The target is the redox-sensing transcriptional repressor Rex.

Target sequence: MKYRNIPNETIRRLPIYMRALLFSKEQGRQSISSQDLSRFIGTNSAQIRKDFSYFGDFGTKGVGYNIDNLVKEIKKILKLDIDKRVALVGVGNLGSAVIAYPGFKMFGFDITAAFDIDPKKISRKIKNIVIENISKIPSLRDKEINLAIIAVPRQAAQEMTDALVKAGVTGILNFSPCYITVPKKVKVITIDIAMDLARLPYYVPAS

Starting binder sequence: SDREELRELGARSIEQSRRVERGEGSAELRAVLAELFAFMDRVEDDELRDAIAQYLAHGGQVLDEAEEQ

Predicted complex (target, then binder):
């Protein structure tokens, strides 16, 4: 399968597909049709079939898609088939919420390094991670940690980004509420917490 | 029910976040976030845990931004 031929919009939908596939597997299913999968997801079955066609496999007529095979292919595309170590910069209230969120571990992301500037936090542990001074960010190169999460206030975001890039980080998940600039070789995904939160009424209905 | 409790805590979190953004003190937001952390530990529904995490992240970011002031 050729990962570089997959459209960005398809890639953005893959995590949603994987969650639904894993849920179906927990209910005892070994295969699922695109029509059934569309019932769990707001994407119509034709789009789902088109997205899956980029894997080089398509379902068996009358049977559907093998769930384990799809999950394996999605993990390869998203590079989740090997657990990835991640550094967290900023262990404030936002950073603590990020560490508490179990979803990263479920997708093979493991936060194993944490940095802050606050002397009251440095050398303390959070979830068995020793918080280090941001001056130790260059050590990420020796630890071969090339993914990072930024959870600092907006005023510090660009400076921390620059330090991470200098330390060899190539992928950044930015929770800071601001635009950051990186070299072309570095990938940034910016999370707009307020925009995602605005959709919560769709997931937690009124009684 | 857990969904009703989430809705109430979520609404409080948003209201108190707005107050912090206006400079009106942070004690109530911190209290709501503490309740949300405890709630997440006892909830088993993954969808509810995801929603709780988003409220925690939002309120936490508001507190962190305010502390830079």
């Amino acid at each position: 399968m050729k990962y570089r031929n997959i459209p960005n919009e398809t890639i953005r939908r893959l995590p949603i597909y994987m969650r639904a596939l894993l849920f179906s597997k927990e209910q005892g299913r070994q295969s699922i049709s695109s029509q059934d999968l569309s019932r769990f997801i707001g994407t119509n079955s034709a789009q789902i079939r088109k997205d899956f066609s980029y894997f080089g496999d398509f379902g068996t007529k009358g049977v559907g898609y093998n769930i384990d095979n799809l999950v394996k292919e999605i993990k390869k595309i998203l590079k989740l088939d090997i657990d990835k170590r991640v550094a967290l910069v900023g262990v404030g209230n936002l950073g603590s919420a990020v560490i508490a969120y179990p979803g990263f571990k479920m997708f093979g992301f493991d936060i194993t390094a944490a940095f802050d500037i606050d002397p009251k936090k440095i050398s303390r542990k959070i979830k068995n991670i020793v918080i280090e001074n941001i001056s130790k960010i260059p050590s990420l190169r020796d630890k071969e940690i090339n993914l990072a999460i930024i959870a600092v206030p907006r005023q510090a975001a660009q400076e921390m980004t620059d330090a991470l890039v200098k330390a060899g980080v190539t992928g950044i998940l930015n929770f800071s509420p601001c635009y950051i600039t990186v070299p072309k070789k570095v990938k940034v995904i910016t999370i707009d917490i307020a925009m995602d939160l605005a959709r919560l009424p769709y997931y937690v209905p009124a009684s | 029910s857990d969904r009703e409790e989430l809705r109430e805590l979520g609404a409080r979190s948003i209201e108190q976040s707005r107050r912090v953004e206006r400079g009106e003190g942070s004690a109530e937001l911190r209290a709501v976030l503490a309740e949300l952390f405890a709630f997440m530990d006892r909830v088993e529904d993954d969808e509810l845990r995801d929603a709780i995490a988003q409220y925690l992240a939002h309120g936490g970011q508001v507190l962190d931004e305010a502390e830079e002031q």

All structures and effects on binding here are computed rather than measured, and reflect how a structure prediction model judges the interface.

The first mutant of the starting design carries Q61R. Binder Gln61, in helix 3, lies against target Leu94, Pro177 and Ile193 and hydrogen-bonds to the backbone of Phe175. The mutant scores below the start, which remains the baseline. The model cannot place it reliably, perhaps because a long, charged arginine fits poorly where a neutral amide meets the backbone among nonpolar side chains.

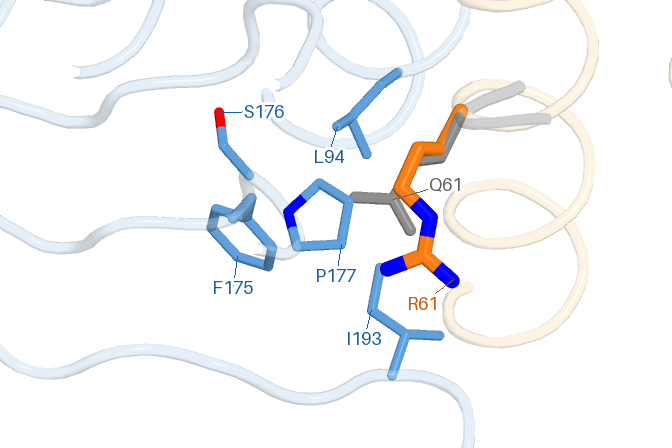
Q61R, with the old side chain in gray, the new one in orange, and target Leu94, Phe175, Pro177 and Ile193 in blue. In every panel, a dashed line is a polar contact in that particular model; the discussion ignores those that don't recur across predictions.

D46P/R49Q changes two helix 3 residues: Asp46 has no steady partner, and Arg49 only grazes target Pro102. Predicted affinity increases sharply, and this mutant becomes the baseline. Pro46 now rests on target Arg19 and Phe23, while Gln49 settles against target Pro102. Binder Met40 also shifts from target Ala100 to Pro102. Trading two barely engaged charges for residues that pack probably helps, though their contributions cannot be separated.

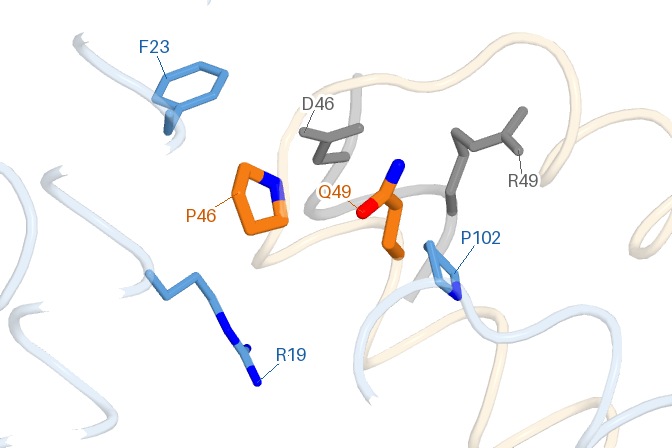
D46P/R49Q beside target Arg19, Phe23 and Pro102.

M40Y/H58W puts large aromatics in place of Met40, which touches target Pro102 from helix 2, and His58, which touches target Ile193 and Leu197 from helix 3. The pair is computed to be strongly unfavorable. No dependable binding mode emerges. Either ring, or both, may be too large for the available space.

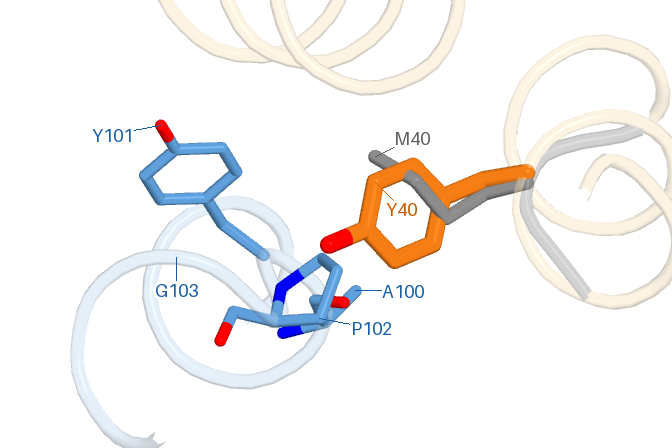
M40Y laid onto the baseline's pose, with target Ala100, Tyr101 and Pro102.

Q61I returns to the glutamine that sits among target Leu94, Pro177 and Ile193 and bonds to the Phe175 backbone. This mutant is predicted to bind far worse, and its placement is uncertain. Isoleucine matches the nonpolar surroundings, but its branched side chain cannot hydrogen-bond. Together with Q61R, this suggests that the site needs glutamine's shape and neutral polar tip.

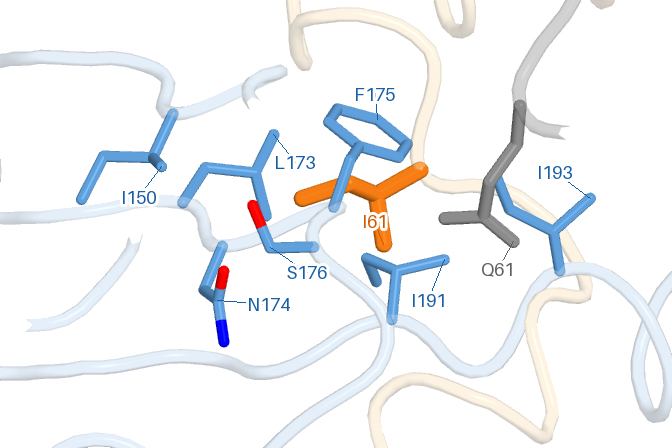
Q61I superposed on the baseline's pose, near target Leu173, Phe175 and Ile193.

In F37D/Y55I, the residues replaced are helix 2 Phe37, which covers target Ser96, Ala97 and Ala100, and helix 3 Tyr55, which lies on target Leu197 and Leu200. The mutant scores far below the baseline and yields no trustworthy complex. A carboxylate beside the target's alanines could be costly, as could less coverage of its leucines.

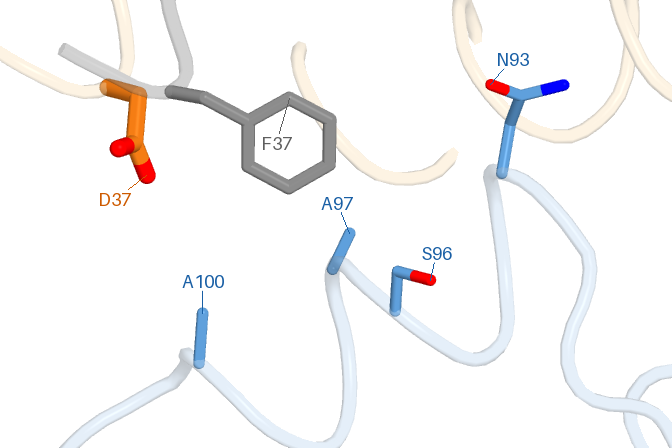
F37D with target Asn93, Ser96, Ala97 and Ala100.

D50L replaces a helix 3 aspartate that forms a salt bridge with target Arg19 and both packs against and hydrogen-bonds to target Tyr101. The substitution is expected to hurt badly. Leu50 still touches Tyr101, but the polar bonds disappear, the binder shifts, and its Glu65 stops packing against target Arg154 and Pro177. The carboxylate appears to help hold the whole helix in position.

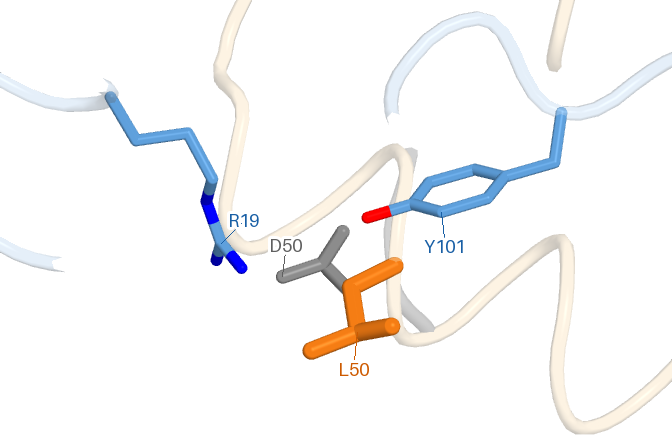
D50L next to target Arg19 and Tyr101.

E68A shortens a glutamate at the end of helix 3 that leans on target Pro153. The mutant scores above the baseline and replaces it. Ala68 keeps the proline contact, while binder His58 loses its packing against target Ile193. The contacts do not explain the gain, although they suggest that the carboxylate is dispensable.

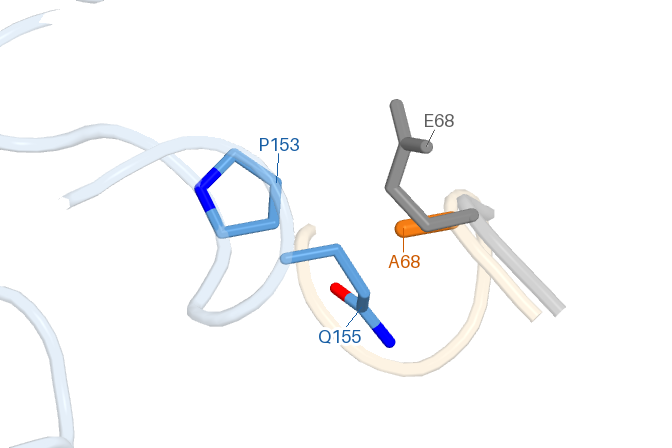
E68A with target Pro153 and Gln155.

Q49N/D64S shortens two helix 3 side chains. Gln49 contacts target Pro102, while Asp64 nestles against target Gly92 and Asn93 and hydrogen-bonds to the Asn93 side chain and the Asn93 and Leu94 backbone. Predicted affinity decreases steeply, and the model finds no convincing arrangement. Serine probably cannot reproduce the aspartate's hydrogen bonds, but Q49N may share the blame.

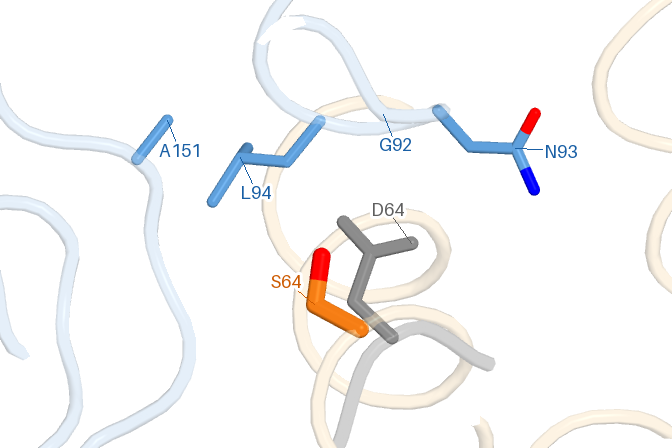
D64S among target Gly92, Asn93, Leu94 and Ala151.

M40V/A57W shrinks Met40, which touches target Pro102, and enlarges helix 3 Ala57, which touches target Ile193. The mutant scores level with the baseline and is not kept. Val40 has no stable contact, whereas Trp57 reaches target Leu94, Ala97, Val98, Tyr101, Phe175 and Ile193 and hydrogen-bonds to the Ala97 backbone. This hydrophobic pocket seems to have room for a ring. Any benefit may be offset by packing lost at binder positions 37, 40 and 50.

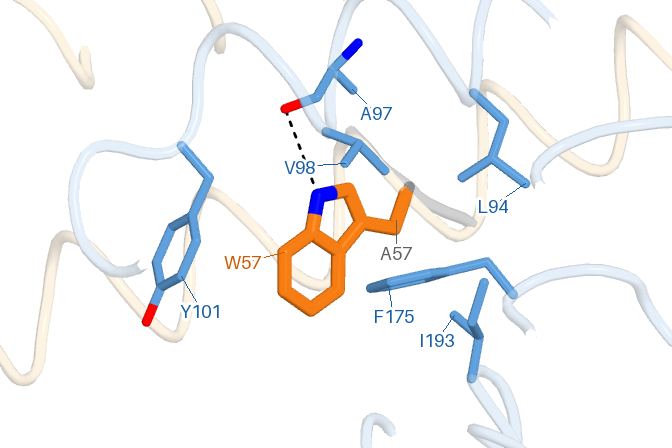
A57W with target Leu94, Ala97, Val98, Tyr101, Phe175 and Ile193.

P46Y/A57E replaces the proline resting on target Arg19 and Phe23 and the alanine beside target Ile193. The combination is computed to be unfavorable. Tyr46 retains only the Arg19 contact, and Glu57 lies against target Leu94 and Phe175. Burying a charge in that nonpolar pocket is a plausible cost, and the lost Phe23 contact may add to it.

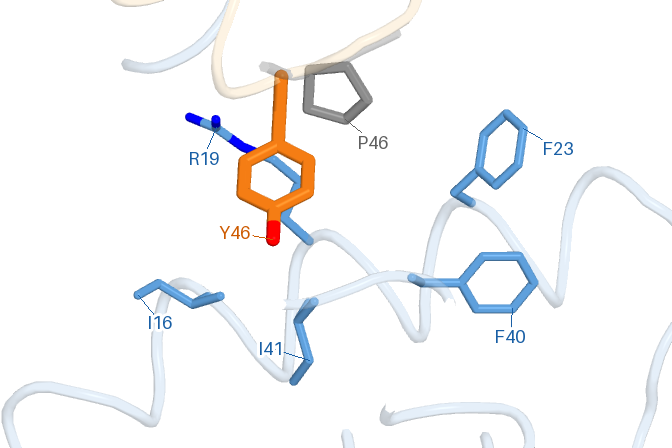
P46Y near target Ile16, Arg19, Phe23, Phe40 and Ile41.

S1H/L63Y alters the binder's N-terminal Ser1, which has no lasting target contact, and helix 3 Leu63, which sits against target Asn93. The mutant is predicted to bind much worse. Its pose is too uncertain to interpret, but the bulky tyrosine is the likelier cause because position 63 is at the interface.

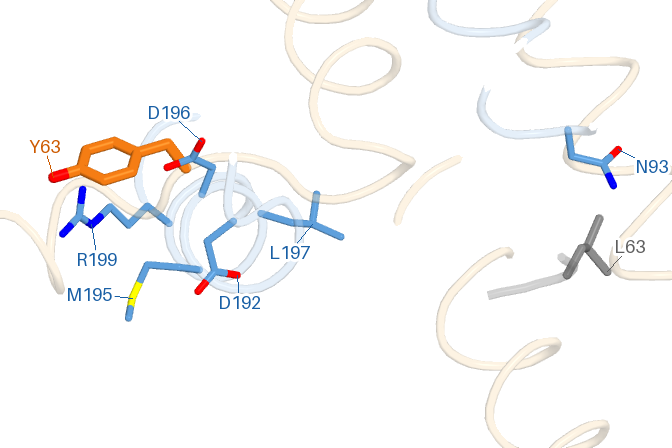
L63Y overlaid on the baseline's pose, with target Asn93, Asp192, Met195 and Asp196.

F37H/A53F changes Phe37, over target Ser96, Ala97 and Ala100, and helix 3 Ala53, against target Tyr101. The pair is expected to help, and both substitutions join the baseline. His37 touches only Ser96, but Phe53 extends to target Ala97, Val98, Tyr101 and Phe175, much the same pocket that Trp57 reaches. Filling it likely outweighs the packing lost at binder positions 37, 50 and 54, though neither substitution is tested alone.

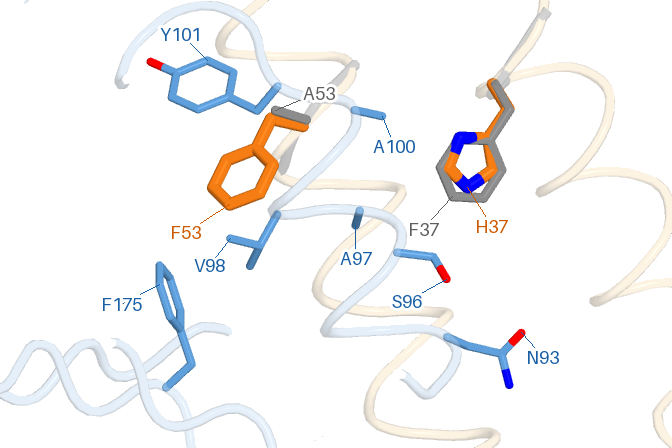
F37H/A53F with target Ser96, Ala97, Val98, Ala100, Tyr101 and Phe175.

P46F/Q54L replaces Pro46, on target Arg19 and Phe23, and helix 3 Gln54, which now only brushes target Ile193, Asp196, Leu197 and Leu200. Predicted affinity is essentially unchanged, so the baseline stands. Phe46 contacts target Phe23 and Met106, and Leu54 packs against Asp196, Leu197 and Leu200. Both sites seem to accept hydrophobic residues, with the new packing perhaps balancing the lost Arg19 contact.

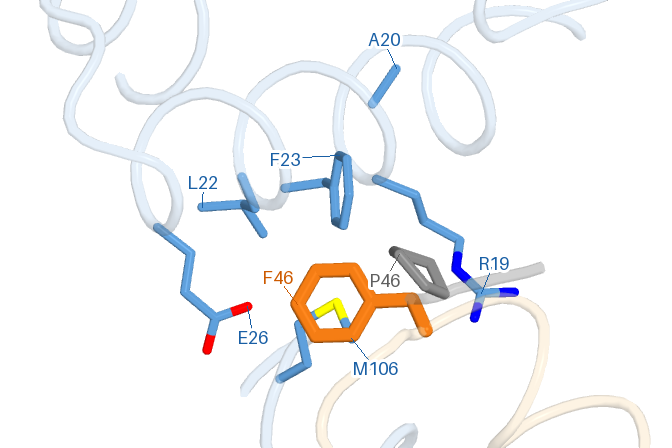
P46F beside target Arg19, Phe23 and Met106.

G60L/D64S adds a side chain at helix 3 Gly60, which scarcely meets target Asn93 and Leu94, and again removes the aspartate that hydrogen-bonds to them. The mutant scores far below the baseline, with no well-defined complex. Both mutants containing D64S fare poorly, which points to the aspartate, but leucine could also crowd this spot.

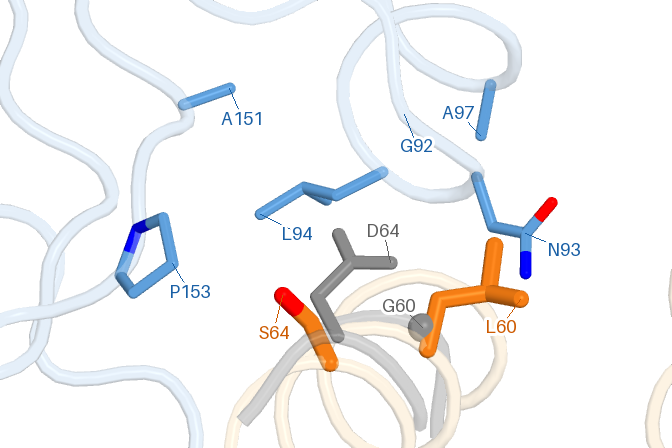
G60L/D64S with target Gly92, Asn93, Leu94 and Ala97.

E44K/E47F replaces Glu44, which contacts target Phe23 from the loop before helix 3, and Glu47, which skims target Phe40, Ile41 and Gly42 from that helix. The pair is computed to be about neutral and is not carried forward. Lys44 hardly reaches Phe23, while Phe47 packs against target Ile16 and Ile41. One peripheral contact may simply replace another.

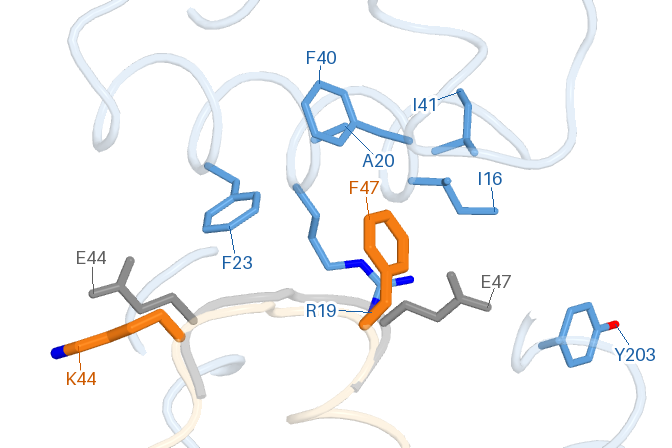
E44K/E47F near target Ile16, Phe23, Phe40 and Ile41.

E65Q neutralizes a helix 3 glutamate that packs against target Pro153, Arg154 and Pro177, forming a salt bridge with Arg154 and a hydrogen bond to its backbone. The mutant scores about the same, and Glu65 stays. Gln65 loses the salt bridge but keeps the Pro153 contact and the backbone bond, so the charge appears to matter little here.

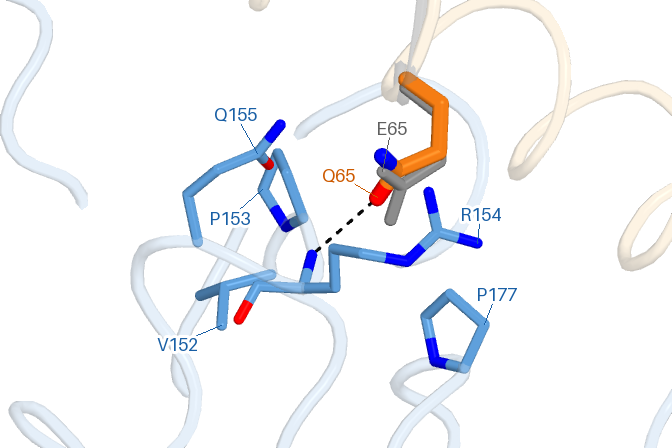
E65Q with target Pro153, Arg154 and Pro177.

R30Y/G60L changes helix 2 Arg30, in slight contact with target Asn93, and Gly60, just within reach of target Asn93 and Leu94. Predicted affinity decreases greatly. Tyr30 finds no steady partner, while Leu60 presses on both target residues. Binder Ile14, His37 and Met40 lose contacts, as Gln54 and His58 gain others. Leucine may wedge the surfaces apart, which would fit both G60L mutants, though neither isolates it.

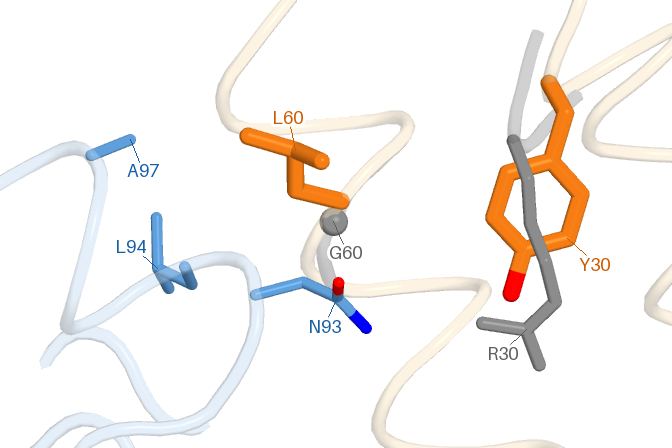
R30Y/G60L beside target Asn93, Leu94 and Ala97.

H37R replaces the helix 2 histidine that touches target Ser96. The mutant is predicted to bind about as well as the baseline, which keeps His37. Arg37 contacts target Ala100 instead, and binder Met40 moves from target Pro102 to Ala100. With Phe53 present in the binder, position 37 apparently does not need a ring.

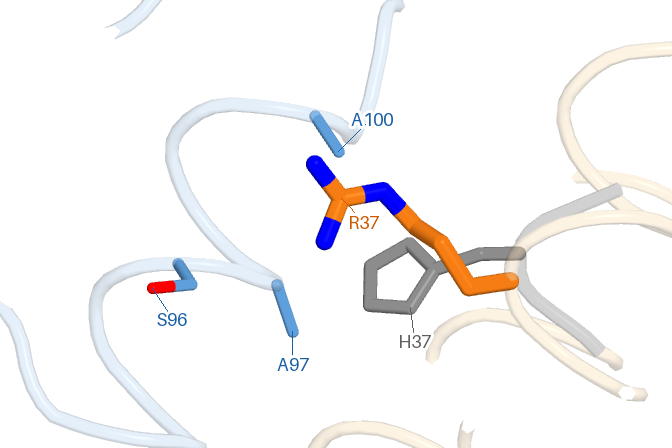
H37R with target Ser96, Ala97 and Ala100.

The best design overall carries F37H/D46P/R49Q/A53F/E68A. It scores far above the start, and its interface is predicted with confidence.

Final binder sequence: SDREELRELGARSIEQSRRVERGEGSAELRAVLAELHAFMDRVEDPELQDAIFQYLAHGGQVLDEAEAQ

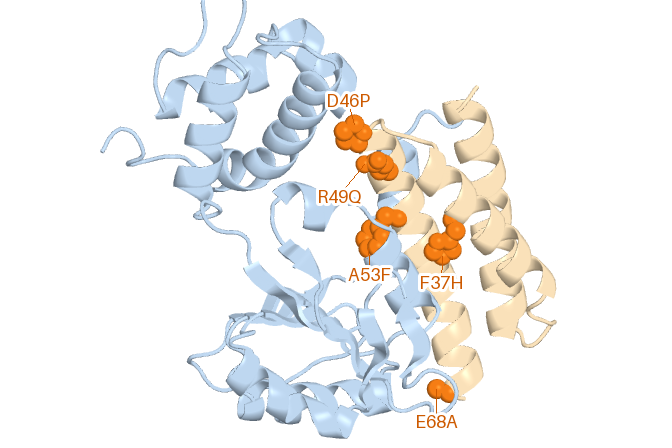
The final complex, with the target in pale blue, the binder in pale orange, and side chains that differ from the start as orange spheres.

Against Rex, the predictions favor a binder whose helix 3 combines well-placed polar groups with hydrophobic packing. The best-supported polar positions are Asp50, whose carboxylate pairs with target Arg19 and Tyr101, and Gln61, whose neutral amide reaches the backbone of target Phe175. Asp64, bonded to target Asn93 and Leu94, probably belongs with them, although the evidence comes from double mutants. By contrast, binder position 65 accepts a neutral amide, and position 68 scores better as alanine than as glutamate.

For packing, the favored combinations include an aromatic at position 53, in the pocket lined by target Ala97, Val98, Tyr101 and Phe175. They also place Pro46 on target Arg19 and Phe23, and Gln49 on target Pro102. Binder Tyr55 and His58 are retained over target Leu197, while substitutions at binder positions 44, 47 and 54 can add contacts without a net predicted gain.

The predictions argue against leucine at binder position 50 and arginine or isoleucine at 61. Less certainly, because the substitutions come in pairs, they disfavor serine at 64, bulk at 60, tyrosine at 63, acidic residues at 37 or 57, and larger aromatics at 40 and 58 together.